Designing a helical minibinder against a bacterial carbon monoxide dehydrogenase

A proline, set in a loop between a glycine and a phenylalanine, was the most distinctive residue of the site addressed on bacterial carbon monoxide dehydrogenase. Beside it ran a largely nonpolar stretch of helix, and arginines and lysines lined the margins. The binder was a helical protein of 75 residues, mutated in successive rounds, each starting from the best design so far, the current lead. All structures and outcomes described here were predicted by computation, and none was checked by experiment.

Target sequence: MDFSHSITVDAPADRVWSLLIDPNSIAPAIPGFQALDVIDDDNFSVQIAQRIGPFRARFDLRMTLTEVVDLKLIRATGQGAEAGGGLLKVPSAVVEMASLGDGKTELSFNIEFTLLGKLGAMGYPLVKRKAGEMAQLFGENLRERLEQDGNS

Starting binder sequence: PSNVELFPIMLSYINNGEFDEGEQIMLEMFKVELAVLLEENGPGAEEPFEEFKEDMRIIFDWQKQQAIARARANQ

Predicted complex (target, then binder):
Amino acid sequence: MDFSHSITVDAPADRVWSLLIDPNSIAPAIPGFQALDVIDDDNFSVQIAQRIGPFRARFDLRMTLTEVVDLKLIRATGQGAEAGGGLLKVPSAVVEMASLGDGKTELSFNIEFTLLGKLGAMGYPLVKRKAGEMAQLFGENLRERLEQDGNS
Amino acid sequence: PSNVELFPIMLSYINNGEFDEGEQIMLEMFKVELAVLLEENGPGAEEPFEEFKEDMRIIFDWQKQQAIARARANQ
């Protein structure tokens, strides 16, 4: 399943980047965030709980940063277990950033994932809908964090 | 009581003729999820069961469309 989402925030690129590269700042913006474990500079684990229709999904996801281009791009891969016995694979997660001028920044997310097990096989349309809702809420959470602290 | 013994009772709370016989069989695949919903809310809670039925409708409609598409592709 491929997923793409873009947002524009009223914050300068340097400030947006500082949030994106800090796992302790960015992880709480993830909908359903439960816990973060920073293993080293490129490796971390995230626990996420989500209600996907009748499923109470809980993911323990290991993420690995594969490329970081300052003020431009973050690439990652991941995999993890779902509490009901499923497997979540993230062969590609890409965040791209572009300064738009006038204190505005565009973020683009491109995520490729596969969910194996009952949730992925039987609940695909609900998973697809939930992924869209999570992306929308994640963007709103980022905007609030970036624009709330921007004293005008 | 076990989930096997409770499923006919649980089904009676949500199926007012809304699900055909094949869909009722598919609902059994979600009996654990339904049992949790019932245990958390009790049989008199309407809103959680309406949400569950809506989600099942979405899943079942999608499954039927995939089956039709596969049958047509094999023609």
């Amino acid at each position: 399943m491929d997923f793409s989402h873009s947002i524009t925030v009223d914050a300068p690129a340097d400030r947006v980047w500082s949030l994106l590269i800090d796992p302790n700042s960015i992880a709480p913006a993830i909908p359903g965030f439960q816990a973060l474990d920073v293993i080293d500079d490129d490796n971390f684990s995230v626990q996420i709980a989500q209600r996907i229709g009748p499923f109470r999904a809980r993911f323990d996801l290991r993420m690995t940063l594969t490329e970081v281009v300052d003020l431009k791009l973050i690439r990652a891969t991941g995999q993890g277990a779902e509490a009901g016995g499923g497997l979540l694979k993230v062969p590609s997660a890409v965040v791209e950033m572009a300064s738009l001028g006038d204190g505005k920044t565009e973020l683009s997310f491109n995520i490729e994932f596969t969910l194996l097990g009952k949730l992925g096989a039987m609940g695909y349309p609900l998973v697809k809908r939930k992924a869209g809702e999570m992306a929308q809420l994640f963007g709103e959470n980022l905007r609030e964090r970036l624009e709330q602290d921007g004293n005008s | 009581p076990s989930n096997v013994e409770l499923f006919p009772i649980m089904l009676s709370y949500i199926n007012n003729g809304e699900f055909d016989e094949g869909e009722q069989i598919m609902l059994e695949m979600f009996k654990v999820e339904l049992a949790v919903l019932l245990e958390e809310n009790g049989p008199g809670a309407e809103e959680p069961f309406e949400e569950f039925k809506e989600d099942m409708r979405i899943i079942f409609d999608w499954q039927k469309q995939q089956a039709i598409a596969r049958a047509r592709a094999n023609q």

In the starting model, the binder's second helix placed Met29 against target Met122, Phe30 against target Phe55, Lys118 and Met122, and Glu33 against target Pro54 and Phe55. Its Glu33 and Glu40 formed salt bridges with target Lys118 and Arg56, respectively. From the third helix, binder Phe52, Asp55 and Met56 gathered around target Pro54, while binder Ile58, Ile59 and Trp62 covered the target's Tyr124 to Leu126.

The first round introduced D55R, which was predicted to weaken binding. Binder Asp55, in the third helix, had rested against target Gly53, Pro54 and Leu126 and formed a salt bridge with Arg129. The variant could not be placed on the target with confidence. Charge reversal was the likely cause, since a long cationic side chain would face an arginine that the carboxylate had complemented.

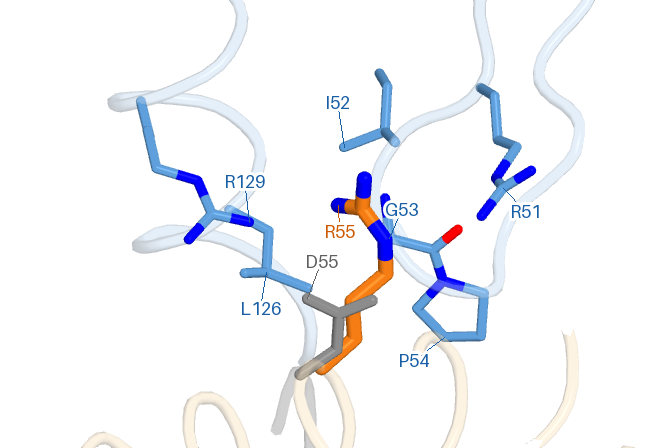
D55R near target Gly53, Pro54, Leu126 and Arg129, with the old side chain in gray, the new one in orange and target residues in blue. The close-ups each come from a single predicted structure, whose polar contacts are dashed; a bond that most other predictions lack is treated as absent in the text.

Q63N, in round two, scored below the current lead. Binder Gln63, farther along the third helix, had only grazed target Ala121 and Met122, yet shortening it by a methylene while keeping the amide left no reliable model of the complex. So marginal a contact did not explain the result.

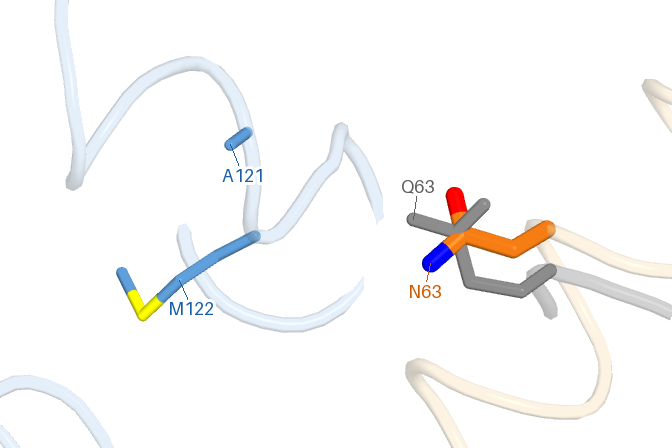
Q63N beside target Ala121 and Met122.

The calculation also disfavored D55K/M56T in round three. Binder Asp55 had paired with target Arg129, and its neighbor Met56 had leaned on target Pro54; the variant's position was uncertain. Lysine repeated the charge reversal of the first round, and threonine offered less reach and a lower helix propensity than methionine. Either mutation could have been responsible.

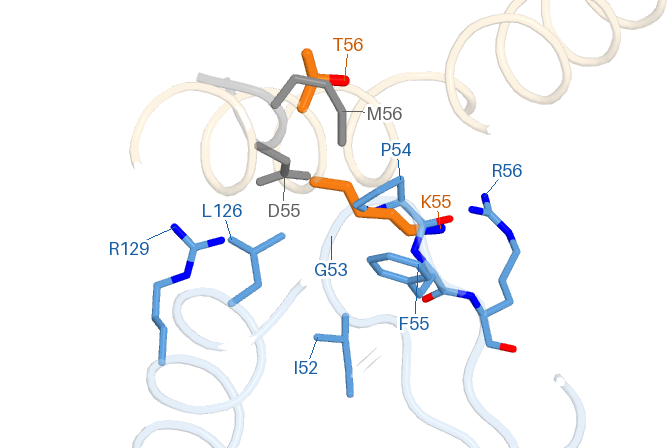
D55K/M56T with target Gly53, Pro54, Phe55 and Arg129.

In round four, F52N lowered the predicted affinity. Binder Phe52, in the third helix, had lain against target Pro54, and no dependable pose emerged without it. Aromatic rings associate well with the ring of proline, so a small polar amide was probably a poor substitute for that broad nonpolar face.

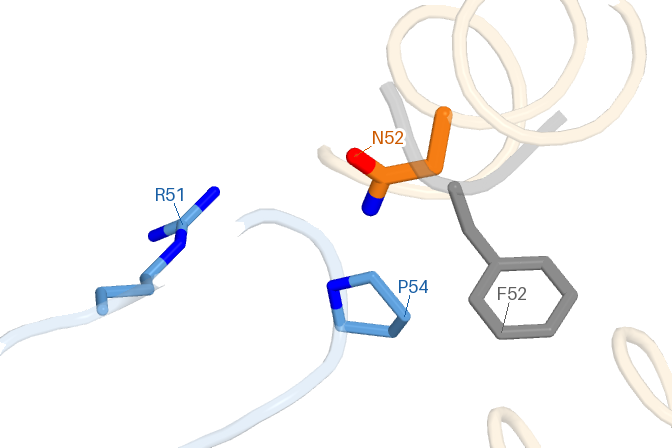
F52N near target Arg51 and Pro54.

E40R/Q63N was inferior by the score in round five, and its placement was again unresolved. The pair removed the carboxylate through which binder Glu40 had engaged target Arg56 and shortened the glutamine near target Ala121. Repulsion between arginines was plausible, but Q63N had already been unfavorable alone in this background, so the cost of E40R could not be established.

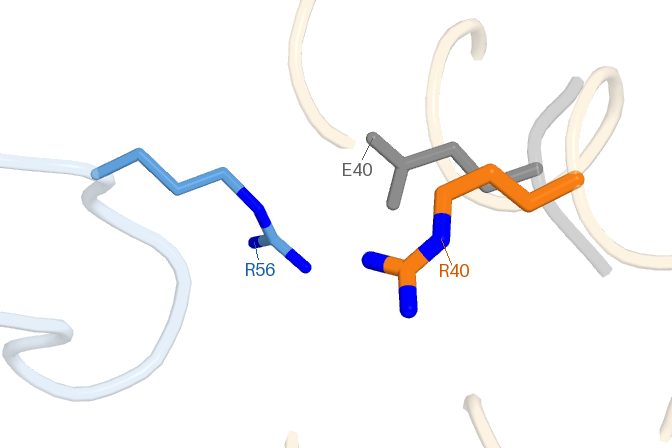
The E40R mutation opposite target Arg56.

Round six brought L34R, which was predicted to strengthen binding greatly. Neither leucine nor arginine at this position in the binder's second helix made lasting contact with the target, but the modelled pose shifted. The first helix joined the interface, with binder Val4 against target Phe55 and binder Phe7 against both Pro54 and Phe55. Meanwhile, binder Met29 lost its backbone hydrogen bond to target Lys118 and its contact with Met122, and binder Phe30 left target Phe55. The benefit was presumably indirect, arising from an arrangement that covered the target's proline and phenylalanine better, although the contacts did not reveal why arginine promoted it. This variant became the current lead.

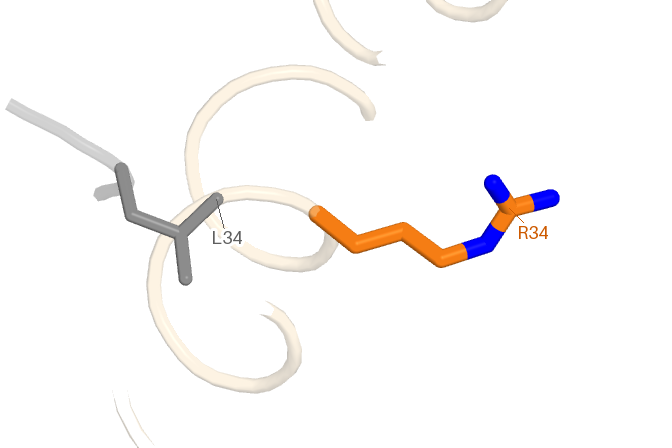
L34R, with no target residue close enough to be drawn.

With E54L/D55P in round seven, predicted affinity fell sharply. In the shifted pose, binder Glu54 had formed a salt bridge with target Arg129, while binder Asp55 had paired with target Lys130 and touched Leu126. The variant yielded no trustworthy complex. It lacked both negative charges facing this basic patch, and it also carried a proline, which cannot donate a backbone hydrogen bond, within the third helix. Lost charge pairing and helix distortion were both credible explanations.

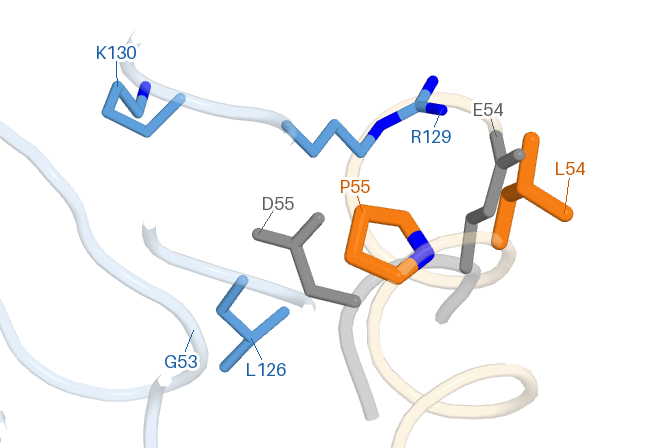
E54L/D55P with target Leu126, Arg129 and Lys130.

Q65E left the predicted affinity essentially unchanged in round eight and was not kept. Binder position 65, in the third helix, had no persistent target contact as either glutamine or glutamate. An added negative charge apparently offered little when it had no partner, even against a site rich in basic residues.

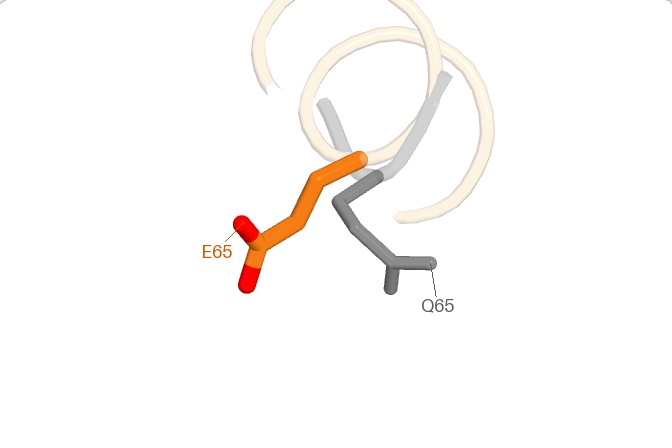
Q65E, with no target residue within drawing distance.

The calculation favored K31P in round nine. Neither the old lysine nor the new proline, in the binder's second helix, engaged the target steadily. Elsewhere, binder Asp55 exchanged its salt bridge to target Lys130 for one to Arg129. Proline usually disturbs a helix, and a local change in shape might have adjusted how the binder sat, but the exchange of partners did not clearly account for the gain. The current lead now carried K31P together with L34R.

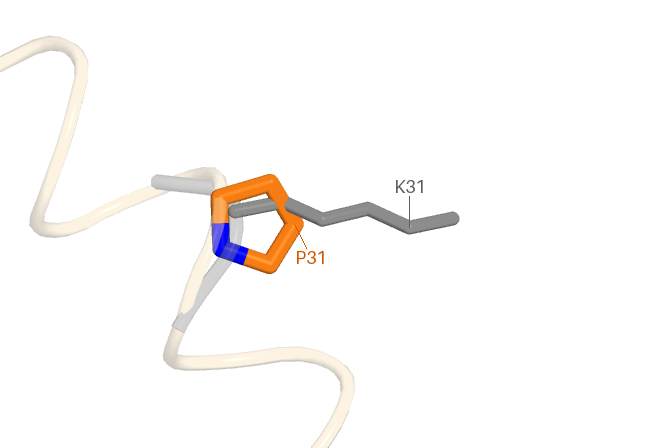
K31P, shown without target residues because none lies close enough.

E33Q/I58P scored far below the current lead in round ten. Binder Glu33 had by then paired with target Arg56, and binder Ile58 had covered target Pro125, Leu126 and Arg129. The variant had no well-defined pose. Glutamine preserved the size of glutamate but removed its charge, while proline took away a projecting nonpolar side chain and may have bent the third helix. Their separate contributions remained unknown.

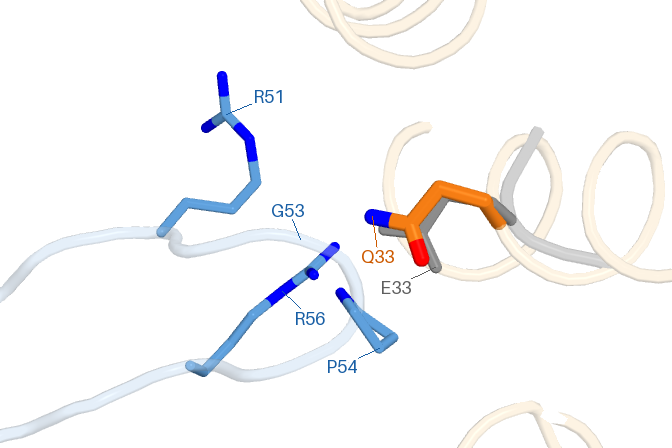
The E33Q mutation near target Arg51, Pro54 and Arg56.

In round eleven, P1M/I58M was superior by the score. The binder's N-terminal residue made no sustained target contact before or after mutation. Binder Met58 met the same target residues as isoleucine had, Pro125, Leu126 and Arg129, and binder Asp55 regained its salt bridge to target Lys130 while keeping Arg129. Methionine, unbranched and flexible, may have fitted this surface more closely, but neither mutation was tested alone and the gain belonged to the pair. Both were carried into the current lead.

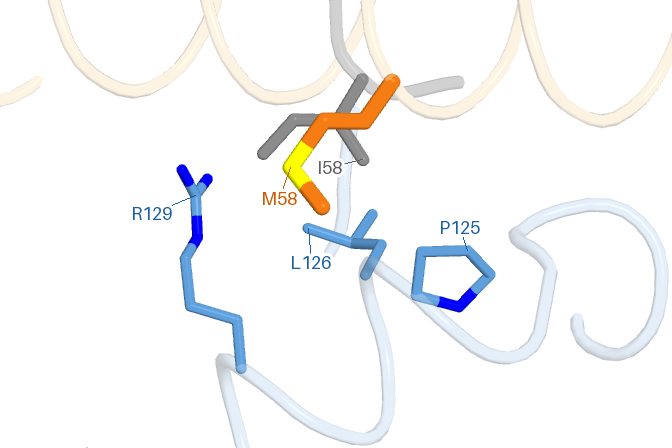
The I58M mutation against target Pro125, Leu126 and Arg129.

Q63M, in round twelve, was predicted to weaken binding considerably. In the current lead, binder Gln63 donated a hydrogen bond to the backbone of target Ala121. Methionine merely brushed that residue, and binder Phe7 also lost contact with it. Because methionine has a similar length but no donor group, the result suggested that the polar amide mattered more than the volume it filled.

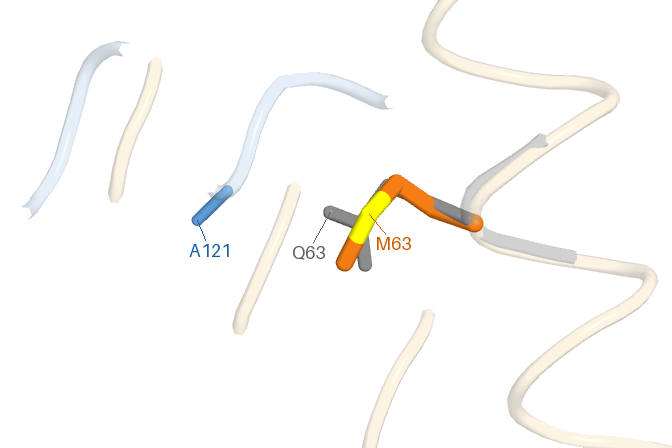
Q63M next to target Ala121.

Round thirteen applied Q63N to the current lead, and the two designs scored about equally. Binder Asn63 preserved the hydrogen bond to the backbone of target Ala121, and binder Leu11 came to rest against the same alanine. Either amide could apparently serve in this pose, whereas the same mutation had been disfavored in the starting design, a reminder that a substitution's effect can depend on its background. Gln63 was retained.

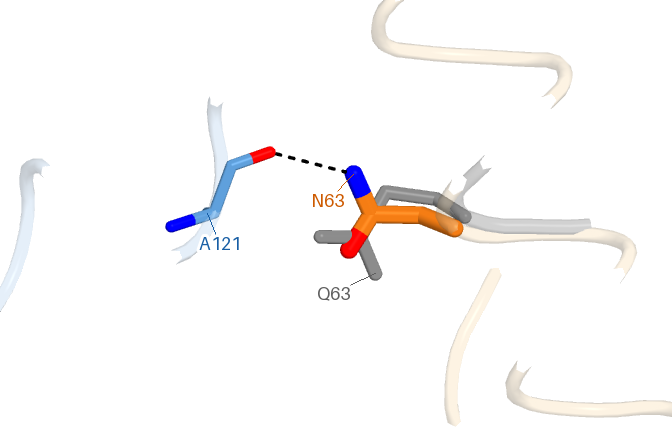
Q63N alongside target Ala121.

The calculation was indifferent to E21K in round fourteen. Binder position 21, in the second helix, formed no regular contact with the target with either side chain. Charge reversal was probably tolerated here, unlike at binder Asp55, because no target charge was directly engaged. The mutation was set aside.

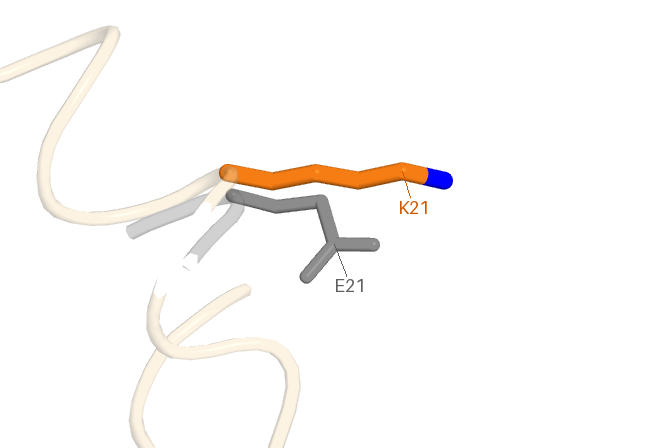
E21K, with no target residue near enough to appear.

Predicted affinity decreased with F7M/I59F in round fifteen. Binder Phe7, in the first helix, had spanned target Pro54, Phe55, Ala121 and Met122, and methionine kept all but Ala121. At binder position 59, in the third helix, phenylalanine held on to target Leu126 but traded Met122 for Pro125. Binder Leu11 reached target Met122, yet binder Trp62 left target Gly123 and binder Gln63 lost its hydrogen bond to target Ala121. Binder Asp55 also parted from target Lys130 and approached the like-charged Glu133. These disturbances could explain the decline, though they could not be assigned to either mutation.

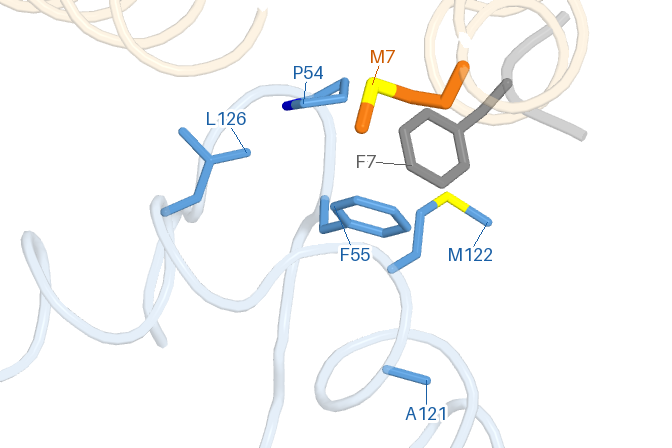
The F7M mutation among target Pro54, Phe55, Ala121, Met122 and Leu126.

L11I made no appreciable difference to the score in round sixteen. Binder Leu11, in the first helix, had been only loosely in touch with target Ala121, and isoleucine sat more firmly against it. This small nonpolar contact seemed to add little, and the current lead kept its leucine.

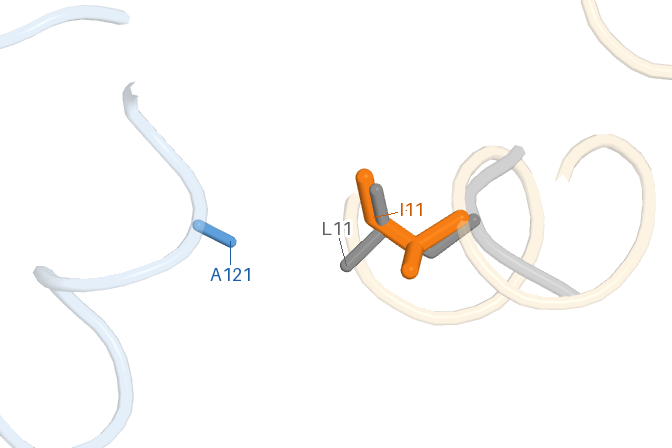
L11I adjacent to target Ala121.

In round seventeen, I59Y scored about level with the current lead. Binder Ile59 had contacted target Met122 and Leu126; tyrosine lay against Pro125 and Leu126 and hydrogen-bonded to the Met122 backbone. Binder Phe7 gained target Leu126 but lost Ala121, and binder Leu11 gained target Met122. As in round fifteen, binder Trp62 left target Gly123, and binder Asp55 lost target Lys130 and neared Glu133. The recurrence suggested that a ring at position 59 displaced its neighbors, a cost that the new contacts may have offset here. The mutation was not adopted.

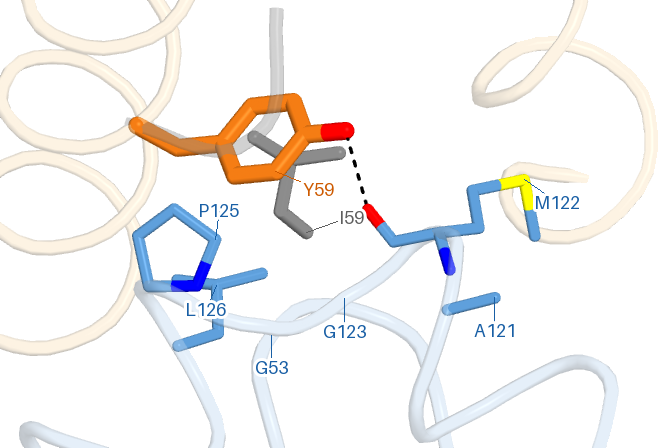
I59Y with target Ala121, Met122, Pro125 and Leu126.

L11D/F52E was strongly disfavored by the calculation in round eighteen. Binder Leu11 had skimmed target Ala121, and binder Phe52 had covered target Gly53 and Pro54; the variant could not be positioned reliably. Both mutations brought a carboxylate toward nonpolar surface, where shedding water is costly. The result agreed with the earlier effect of F52N, although L11D may also have contributed.

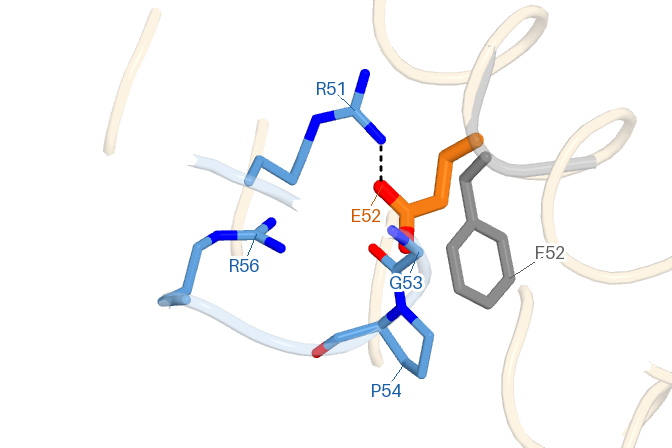
The F52E mutation near target Arg51, Gly53, Pro54 and Arg56.

The best design overall was therefore the lead from round eleven, carrying P1M/K31P/L34R/I58M. It scored far above the starting design, and its interface was predicted with confidence.

Final binder sequence: MSNVELFPIMLSYINNGEFDEGEQIMLEMFPVERAVLLEENGPGAEEPFEEFKEDMRMIFDWQKQQAIARARANQ

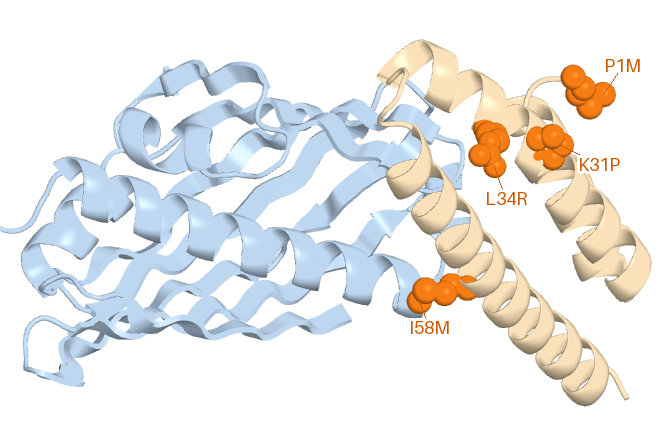
The whole final complex, with the target in pale blue, the binder in pale orange and side chains that differ from the start as orange spheres.

Taken together, the predictions favored a nonpolar center bordered by acidic side chains. Target Pro54 and Phe55 were covered by binder Val4, Phe7, Met29 and Phe52, with the clearest support for a large nonpolar residue at position 52. The target's stretch from Met122 to Leu126 accommodated binder Met58, Ile59 and Trp62, and tyrosine was tolerated at position 59. The backbone of target Ala121 called for a hydrogen-bond donor at binder position 63, either glutamine or, in the final pose, asparagine. Around this center, binder Glu33 and Glu40 paired with target Arg56, and binder Glu51, Glu54 and Asp55 with the group of target Arg51, Arg129 and Lys130, although Glu51 also lay near the like-charged target Glu133. Among these acids, only Asp55 was tested alone. Away from the interface, the predictions favored Arg34 and Pro31 in the binder, apparently through indirect effects. They argued against a positive charge at binder position 55, polar replacements for Phe52, loss of the amide at position 63 and, on evidence from paired mutations only, prolines in the contacting part of the third helix.